# Side-chain replacements in a minibinder against a Microbacteriaceae ankyrin repeat protein

The target was an ankyrin repeat domain-containing protein from Microbacteriaceae.

Target sequence, possibly a single domain: MDVFLTARMKPATEFFKAFDPSDVARLAQDGRSLVMMALGNTDLASRYEVSNFLLDHGAPLGGPGSGGVTVLHVLFGHAKHDIAEDVKLAQRLIEHGADVNALDDARRLPFLEVLNMKYTDDDLAPIYDLWFQQPVLDFTTESVHGLSPIKSAAKLPYRKSILERMESYVSSHP

Starting minibinder sequence: MTMEELFKKFLKGEIDSIVPAEEPELILPGYIPSRERAILEDEEGERWDVKIITYYEPDGVTPVRVRVQVRLIEPGEQ

Co-folded model of the target and the binder:
Amino acid sequence: MDVFLTARMKPATEFFKAFDPSDVARLAQDGRSLVMMALGNTDLASRYEVSNFLLDHGAPLGGPGSGGVTVLHVLFGHAKHDIAEDVKLAQRLIEHGADVNALDDARRLPFLEVLNMKYTDDDLAPIYDLWFQQPVLDFTTESVHGLSPIKSAAKLPYRKSILERMESYVSSHP
Amino acid sequence: MTMEELFKKFLKGEIDSIVPAEEPELILPGYIPSRERAILEDEEGERWDVKIITYYEPDGVTPVRVRVQVRLIEPGEQ
């Protein structure tokens, strides 16, 4: 099985059987890296294990996926998360050049994915803190569906705390 | 069911995401969506138009994802 498909679809044990060290810097034909593929893996333990392994060994982040999604869109766009692992991995991705303000092809910011996660504002606070450590934050660009992070949080019943933080940020950074 | 009961299901992992109704439906190729709609109240008395989308395996009975779309119903709206 192709090592890119194995990173995306299979448990970490199958990935490591298929992986050769010469693969670490390979890009798929569309420009996606093995890191991007591993971030899309729905098996929770494998997602973090393989992604972190690849970053440890100098794998590039590569180009965006289908629909212009970046590594941050993919990481946070899953149904299931380990928040502590998400924070650590997102920090590493940002250190390797991932842009918290990147827009996908629908003009969606990655923070829209964070707001849609199945956790309370209290549970998501470590991810929010990671965002607020960044030098410049975009909370106002609207997707093609008219949703910015501020507008999205205002339309969700359980995002009052992060809405206030974002509004305060925008007010103080006109 | 109330919005608080919906949120308890969300926290238990029985709902995978709650998104504004403006977000497009999630497309999961190979899975069968089933849609239910309800108007739910919250503890402040506000009413919400809620669409619950359960994605099933091709067997039609094994759920793989539950996504909820919500819209606050404005006072006097119809």

Every structure and every verdict on binding here came from computation, not experiment.

## Step 1: F7Y, D16K and P20A

Together, the binder replacements F7Y, D16K and P20A came out far behind the starting design in the prediction. Originally, Phe7 in the first helix lay against the target's Tyr158, and Asp16, in a loop, formed a salt bridge with target Lys118. Pro20, in the first strand, nestled among target Leu147, Ser152, Lys155 and Leu156.

The variant could not be placed reliably on the target. Reversing a charge beside a lysine and shrinking the proline were both plausible causes, but the three effects could not be separated. The starting design remained the parent, the best design so far.

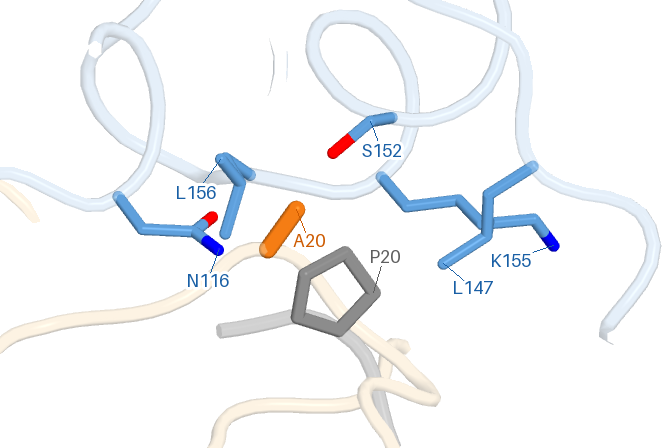
P20A laid onto the parent's pose, with the old side chain gray, the new one orange, and target residues including Leu147, Ser152, Lys155 and Leu156 blue. The close-ups each come from a single predicted structure, whose polar contacts are dashed; the discussion ignores those that don't recur across predictions.

## Step 2: P20A, P24I and E44T

Combining P20A with the loop replacements P24I and E44T gave a design far inferior to the parent by the score. The binder's Pro24 had rested on target His145, while Glu44 had no lasting partner. No dependable complex emerged. Since proline restrains the backbone, losing two may have loosened this stretch as well as altering its packing.

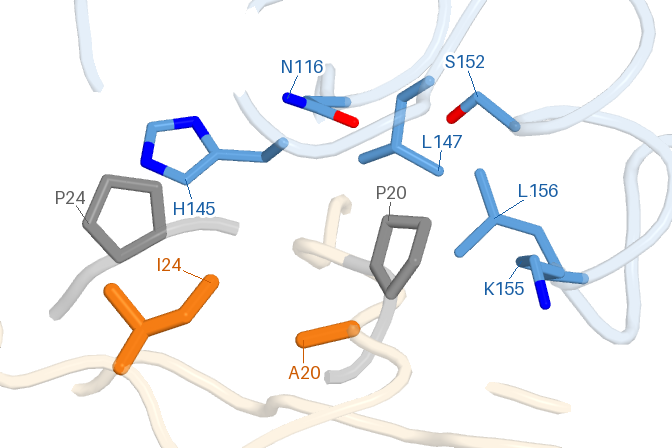
P20A and P24I superposed on the parent's pose, near target His145, Leu147, Ser152, Lys155 and Leu156.

## Step 3: E22D

E22D alone finished about level with the parent in silico and was not kept. Like the glutamate, the aspartate in this binder loop touched target Leu147 and formed a salt bridge with Lys155. A carboxylate on a side chain one methylene shorter evidently still reached the flexible lysine.

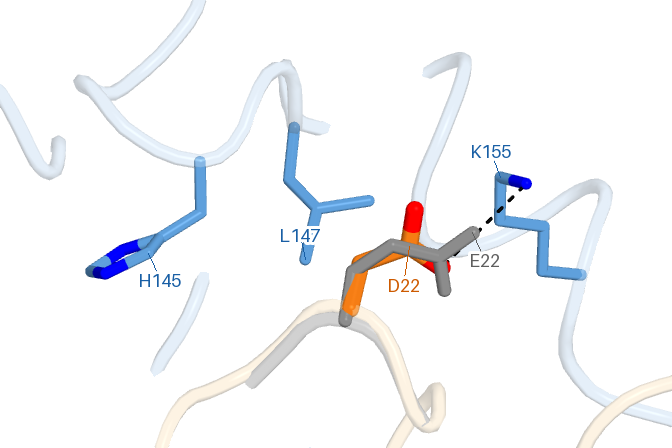
E22D beside target His145, Leu147 and Lys155.

## Step 4: I18S

The first-strand replacement I18S underperformed the parent badly in silico. The binder's Ile18 had only grazed target Asn116, Leu156 and Tyr158, yet the serine variant had no credible binding mode. Such light contacts did not explain so large a loss. Isoleucine favors strands and buries well, so it may have been supporting the binder's own structure.

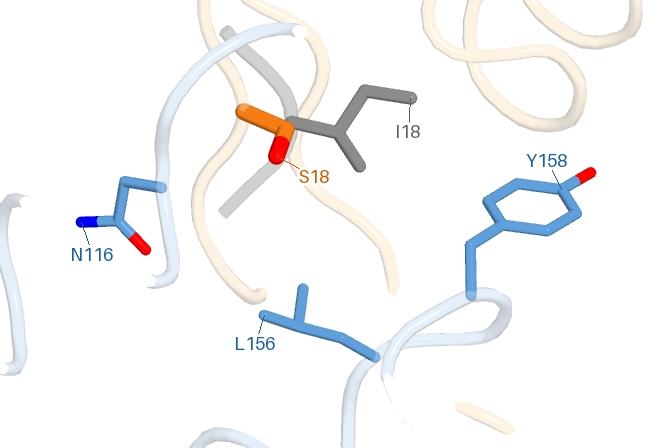
I18S laid onto the parent's pose, with target Asn116, Leu156 and Tyr158.

## Step 5: F10W

With F10W in the first helix, the design came out ahead in the prediction and became the parent. Phe10 had lain against target Met117 and Lys118, whereas Trp10 met Lys118, Tyr119 and Tyr158. The larger indole probably helped by spanning two target loops.

Elsewhere, the binder's Glu23 gained a hydrogen bond to target Asn116, and its Leu11 eased away from target Thr120.

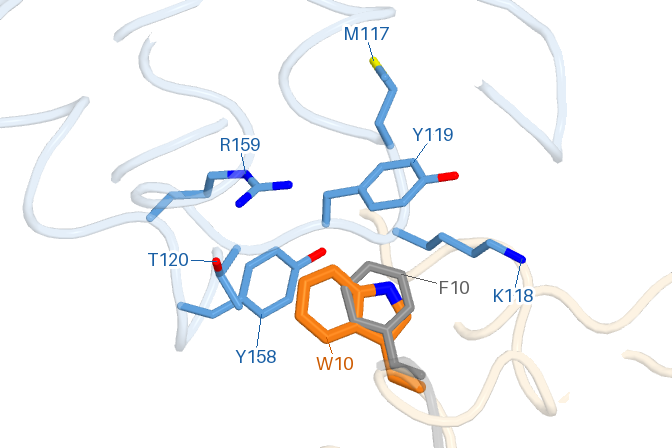
F10W among target Met117, Lys118, Tyr119 and Tyr158.

## Step 6: L11N and P20L

The pair L11N and P20L was far inferior by the score to the Trp10 parent. The binder's Leu11, in the first helix, had only brushed target Thr120, while Pro20 still occupied its site between target Leu147 and Leu156. The variant's placement was too uncertain to assign contacts. Leucine may have fitted poorly where the compact ring had sat, although asparagine, a weak helix former, could also have contributed.

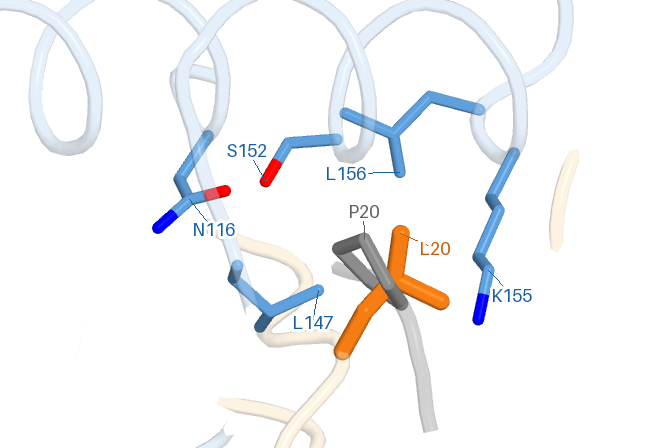
P20L with target Leu147, Ser152, Lys155 and Leu156.

## Step 7: M3I and F7I

Two first-helix replacements, M3I and F7I, together outperformed the parent in silico and were carried forward with Trp10. Ile3 lay on target Pro157, as the methionine had. Ile7 kept the phenylalanine's contact with target Tyr158 and added Pro157, suggesting that branched aliphatic side chains suited these neighboring rings.

The binder's Leu11 also settled against target Tyr119 and Thr120, and its Glu44 formed a salt bridge with target Lys160. In exchange, binder residues Trp10, Asp16 and Val19 lost their packing with target Tyr119, Ala79 and Asn116, respectively. Neither replacement was tested alone, so the credit belonged to the pair.

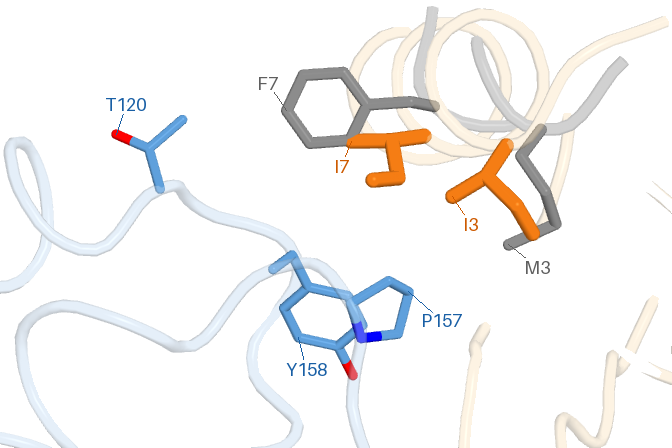
M3I and F7I with target Thr120, Pro157 and Tyr158.

## Step 8: E22D

Tried on the new parent, E22D made no appreciable difference to the prediction and was again left out. Either acid lay against target Leu147 and paired with Lys155, so the changes in the helix had apparently created no preference for length in this loop.

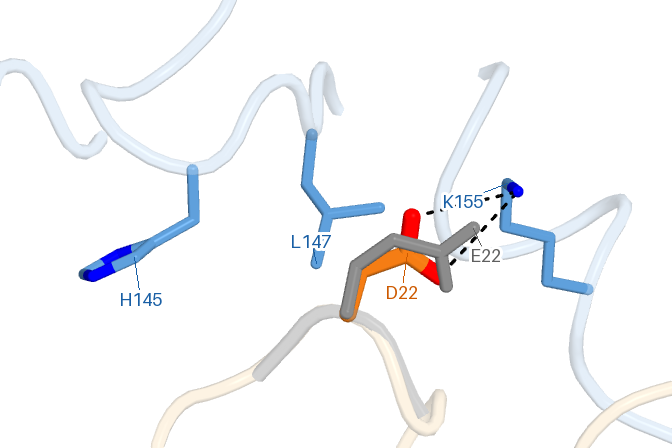
E22D near target His145, Leu147 and Lys155.

## Step 9: I18K and E22K

Introducing two lysines, I18K and E22K, put the design far behind in the prediction. In this parent, Ile18 packed against target Tyr158 and made a backbone hydrogen bond to it, while Glu22 paired with target Lys155.

No trustworthy arrangement was found for the variant. In the parent's orientation, Lys22 would have faced a like charge and Lys18 would have brought charge into a hydrophobic contact. Either might have been enough.

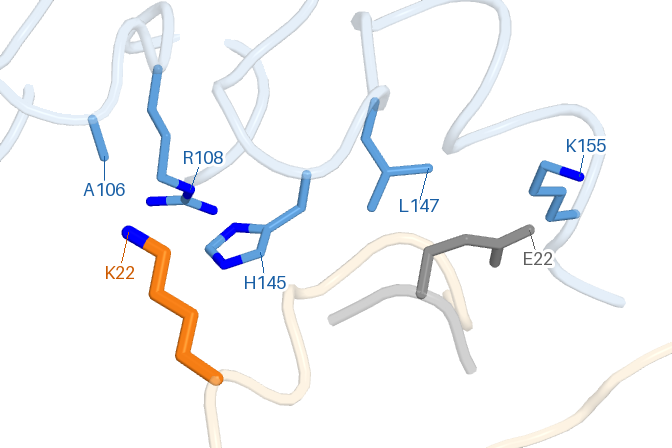
E22K superposed on the parent's pose, with target Arg108, His145, Leu147 and Lys155.

## Step 10: E5D and I7Q

E5D with I7Q, both in the first helix, underperformed the parent by a wide margin in silico. Neither acid at binder position 5 had a steady target partner. Gln7 still touched target Tyr158 and made a backbone hydrogen bond to it, but gave up Pro157.

The binder's Trp10 gained a hydrogen bond to the backbone of target Lys118 and contact with Arg159, and its Asp16 returned to target Ala79. Meanwhile, the binder lost Leu11's packing on target Tyr119, Ile18's hydrogen bond and Glu44's salt bridge. The new contacts apparently did not repay the losses, though aspartate's low helix propensity may also have mattered.

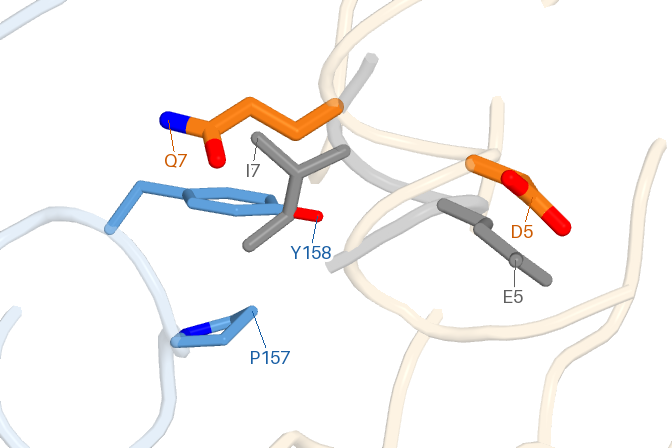
I7Q and E5D, shown with target Pro157 and Tyr158.

## Step 11: P20S, E23R and V70L

By the score, the combination of P20S, E23R and V70L was much inferior to the parent. Of the proline's target partners, Ser20 retained only Lys155. The binder's loop residue Glu23 had formed a salt bridge with target Arg108 and leaned on Leu147, but Arg23, plausibly repelled, held no contact. Leu70, in the fourth strand, pressed on target Pro157, which the valine had only skimmed.

Binder residues Ile7, Glu22 and Pro24 also came away from target Pro157, Leu147 and His145, respectively. New backbone hydrogen bonds from Trp10 and Ile15 to target Lys118, and a salt bridge from Asp42 to target Lys160, did not rescue the design.

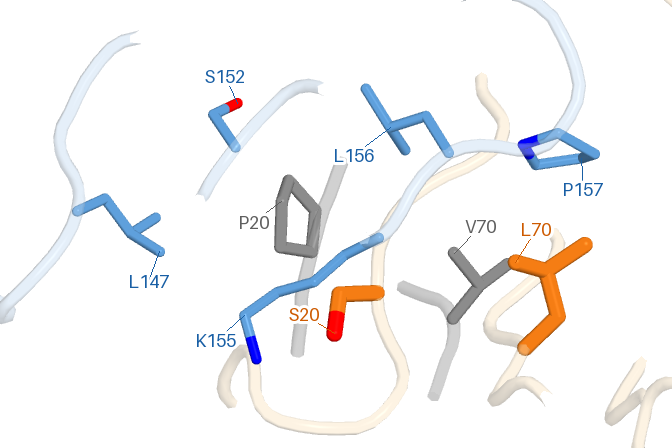
P20S and V70L with target Leu147, Ser152, Lys155, Leu156 and Pro157.

## Step 12: E22D, L28E and Q69R

The design carrying E22D, L28E and Q69R was superior by the score and became the parent. Asp22 preserved the contacts with target Leu147 and Lys155. Binder positions 28, in a loop, and 69, in the fourth strand, had no steady contact with the target before or after.

The contacts therefore left the gain unexplained. Because E22D alone had twice been neutral, one or both of the other replacements probably contributed, perhaps through the binder's own fold.

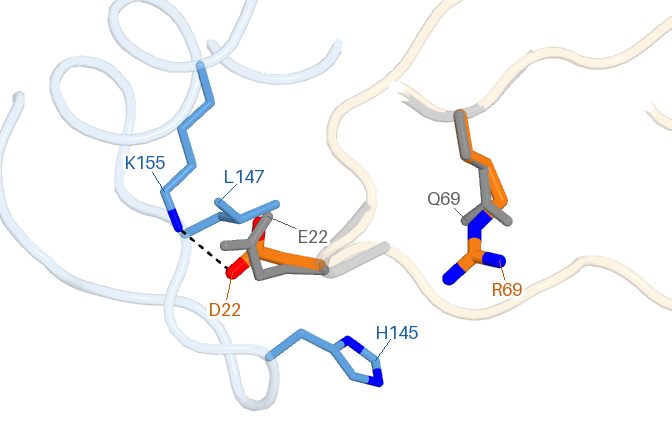
E22D and Q69R, shown with target His145, Leu147 and Lys155.

## Step 13: D22Q, E23S and W48M

D22Q, E23S and W48M together fell far behind the new parent in the prediction. Gln22 still lay against target Leu147 and Lys155 but could not form the salt bridge. Ser23 lost the pairing with target Arg108 and scarcely reached Leu147. In the third strand, Trp48 had covered target Lys155 and Pro157, whereas Met48 met only the proline. The binder's Pro20 also slipped off target Ser152.

Neutralizing both loop acids was a likely cause, though it could not be separated from the loss of the indole.

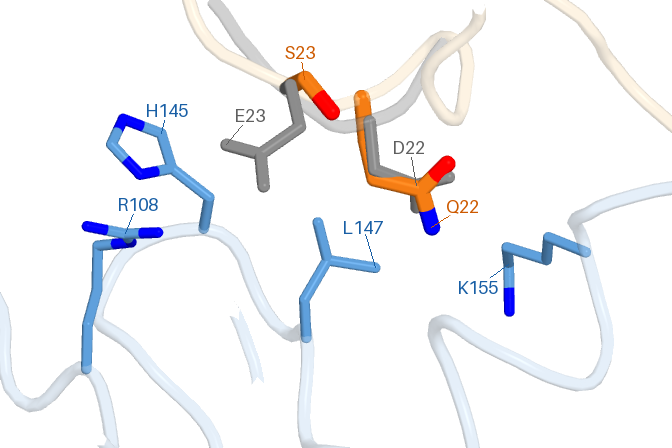
D22Q and E23S near target Arg108, His145, Leu147 and Lys155.

## Step 14: E23Q

On its own, E23Q heavily underperformed the parent in silico. Glutamine is nearly the shape of glutamate but uncharged, and it kept neither the salt bridge to target Arg108 nor the contact with Leu147.

The disturbance spread. The binder's Pro20 lost target Leu147 and Ser152, and its Trp10 lost target Met117 while gaining a backbone hydrogen bond to Lys118. Binder Asp42 and Glu46 picked up salt bridges to target Lys160 without making up the deficit. This was the cleanest evidence that the charge at position 23 helped seat the neighboring segment.

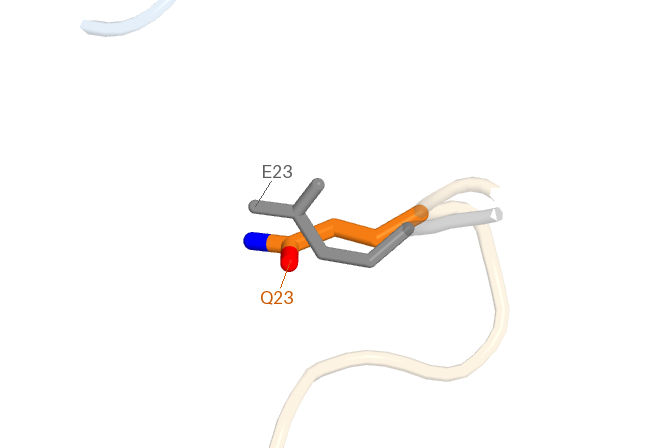
E23Q with the parent binder laid onto the variant's pose, and no target residue near enough to be drawn.

## Step 15: P20V and E23R

Pairing P20V with E23R left the design far inferior by the score, and the parent stood. The replacements removed the ring that had fitted among target Leu147, Ser152, Lys155 and Leu156, along with the acid that had paired with Arg108. No convincing complex was predicted. Charge reversal could have sufficed, given the result of E23Q, so the valine's own effect remained unknown.

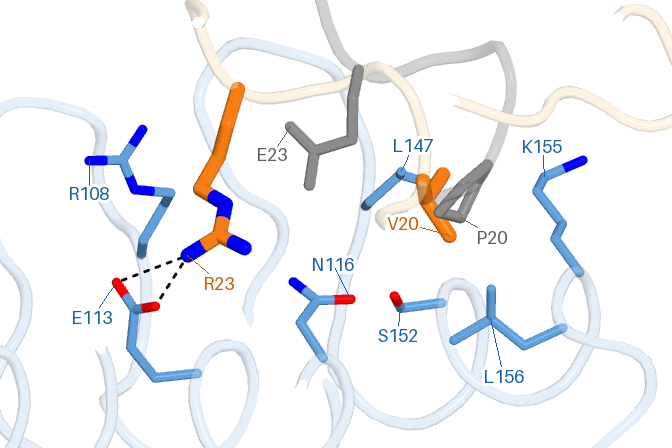
P20V and E23R with target residues including Arg108, Leu147, Ser152, Lys155 and Leu156.

## The final design and what the target favored

The best design came from step 12. It carried M3I, F7I, F10W, E22D, L28E and Q69R, came out far ahead of the start in the prediction, and had a confidently modelled interface.

Final sequence: MTIEELIKKWLKGEIDSIVPADEPELIEPGYIPSRERAILEDEEGERWDVKIITYYEPDGVTPVRVRVRVRLIEPGEQ

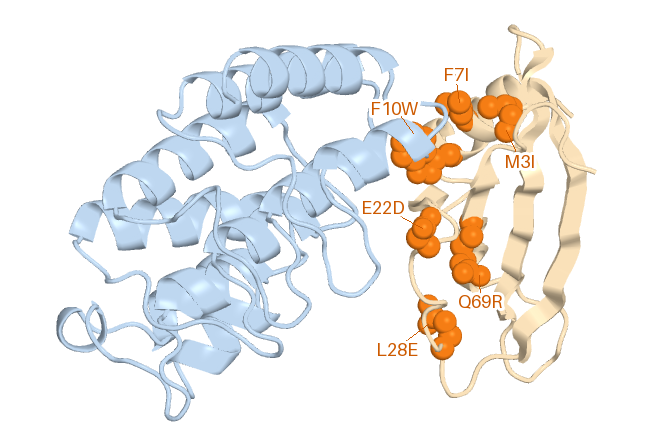
The whole final complex, with the target pale blue, the binder pale orange, and side chains that differ from the start as orange spheres.

The predictions favored a hydrophobic face on the binder's first helix. Isoleucines at 3 and 7 together covered target Pro157 and Tyr158, a tryptophan at 10 reached from target Met117 and Lys118 to Tyr158, and Leu11 lay on target Tyr119 and Thr120. From the binder's strands, Ile18 met target Tyr158, and Trp48 covered target Lys155 and Pro157.

They also favored keeping the binder's Pro20 among target Leu147, Ser152, Lys155 and Leu156, followed by an acidic loop. Either aspartate or glutamate served at 22 opposite target Lys155, with glutamate at 23 opposite target Arg108. Pro24 on target His145 and Glu44 on target Lys160 completed the interface, although neither was tested alone.

The clearest things to avoid were serine at 18 and loss of the negative charge at 23, each of which sharply worsened predicted binding by itself. Every design that replaced Pro20, put tyrosine or glutamine at 7, or removed the acid at 22 also fell far behind, but always alongside other replacements, so those cautions were less certain.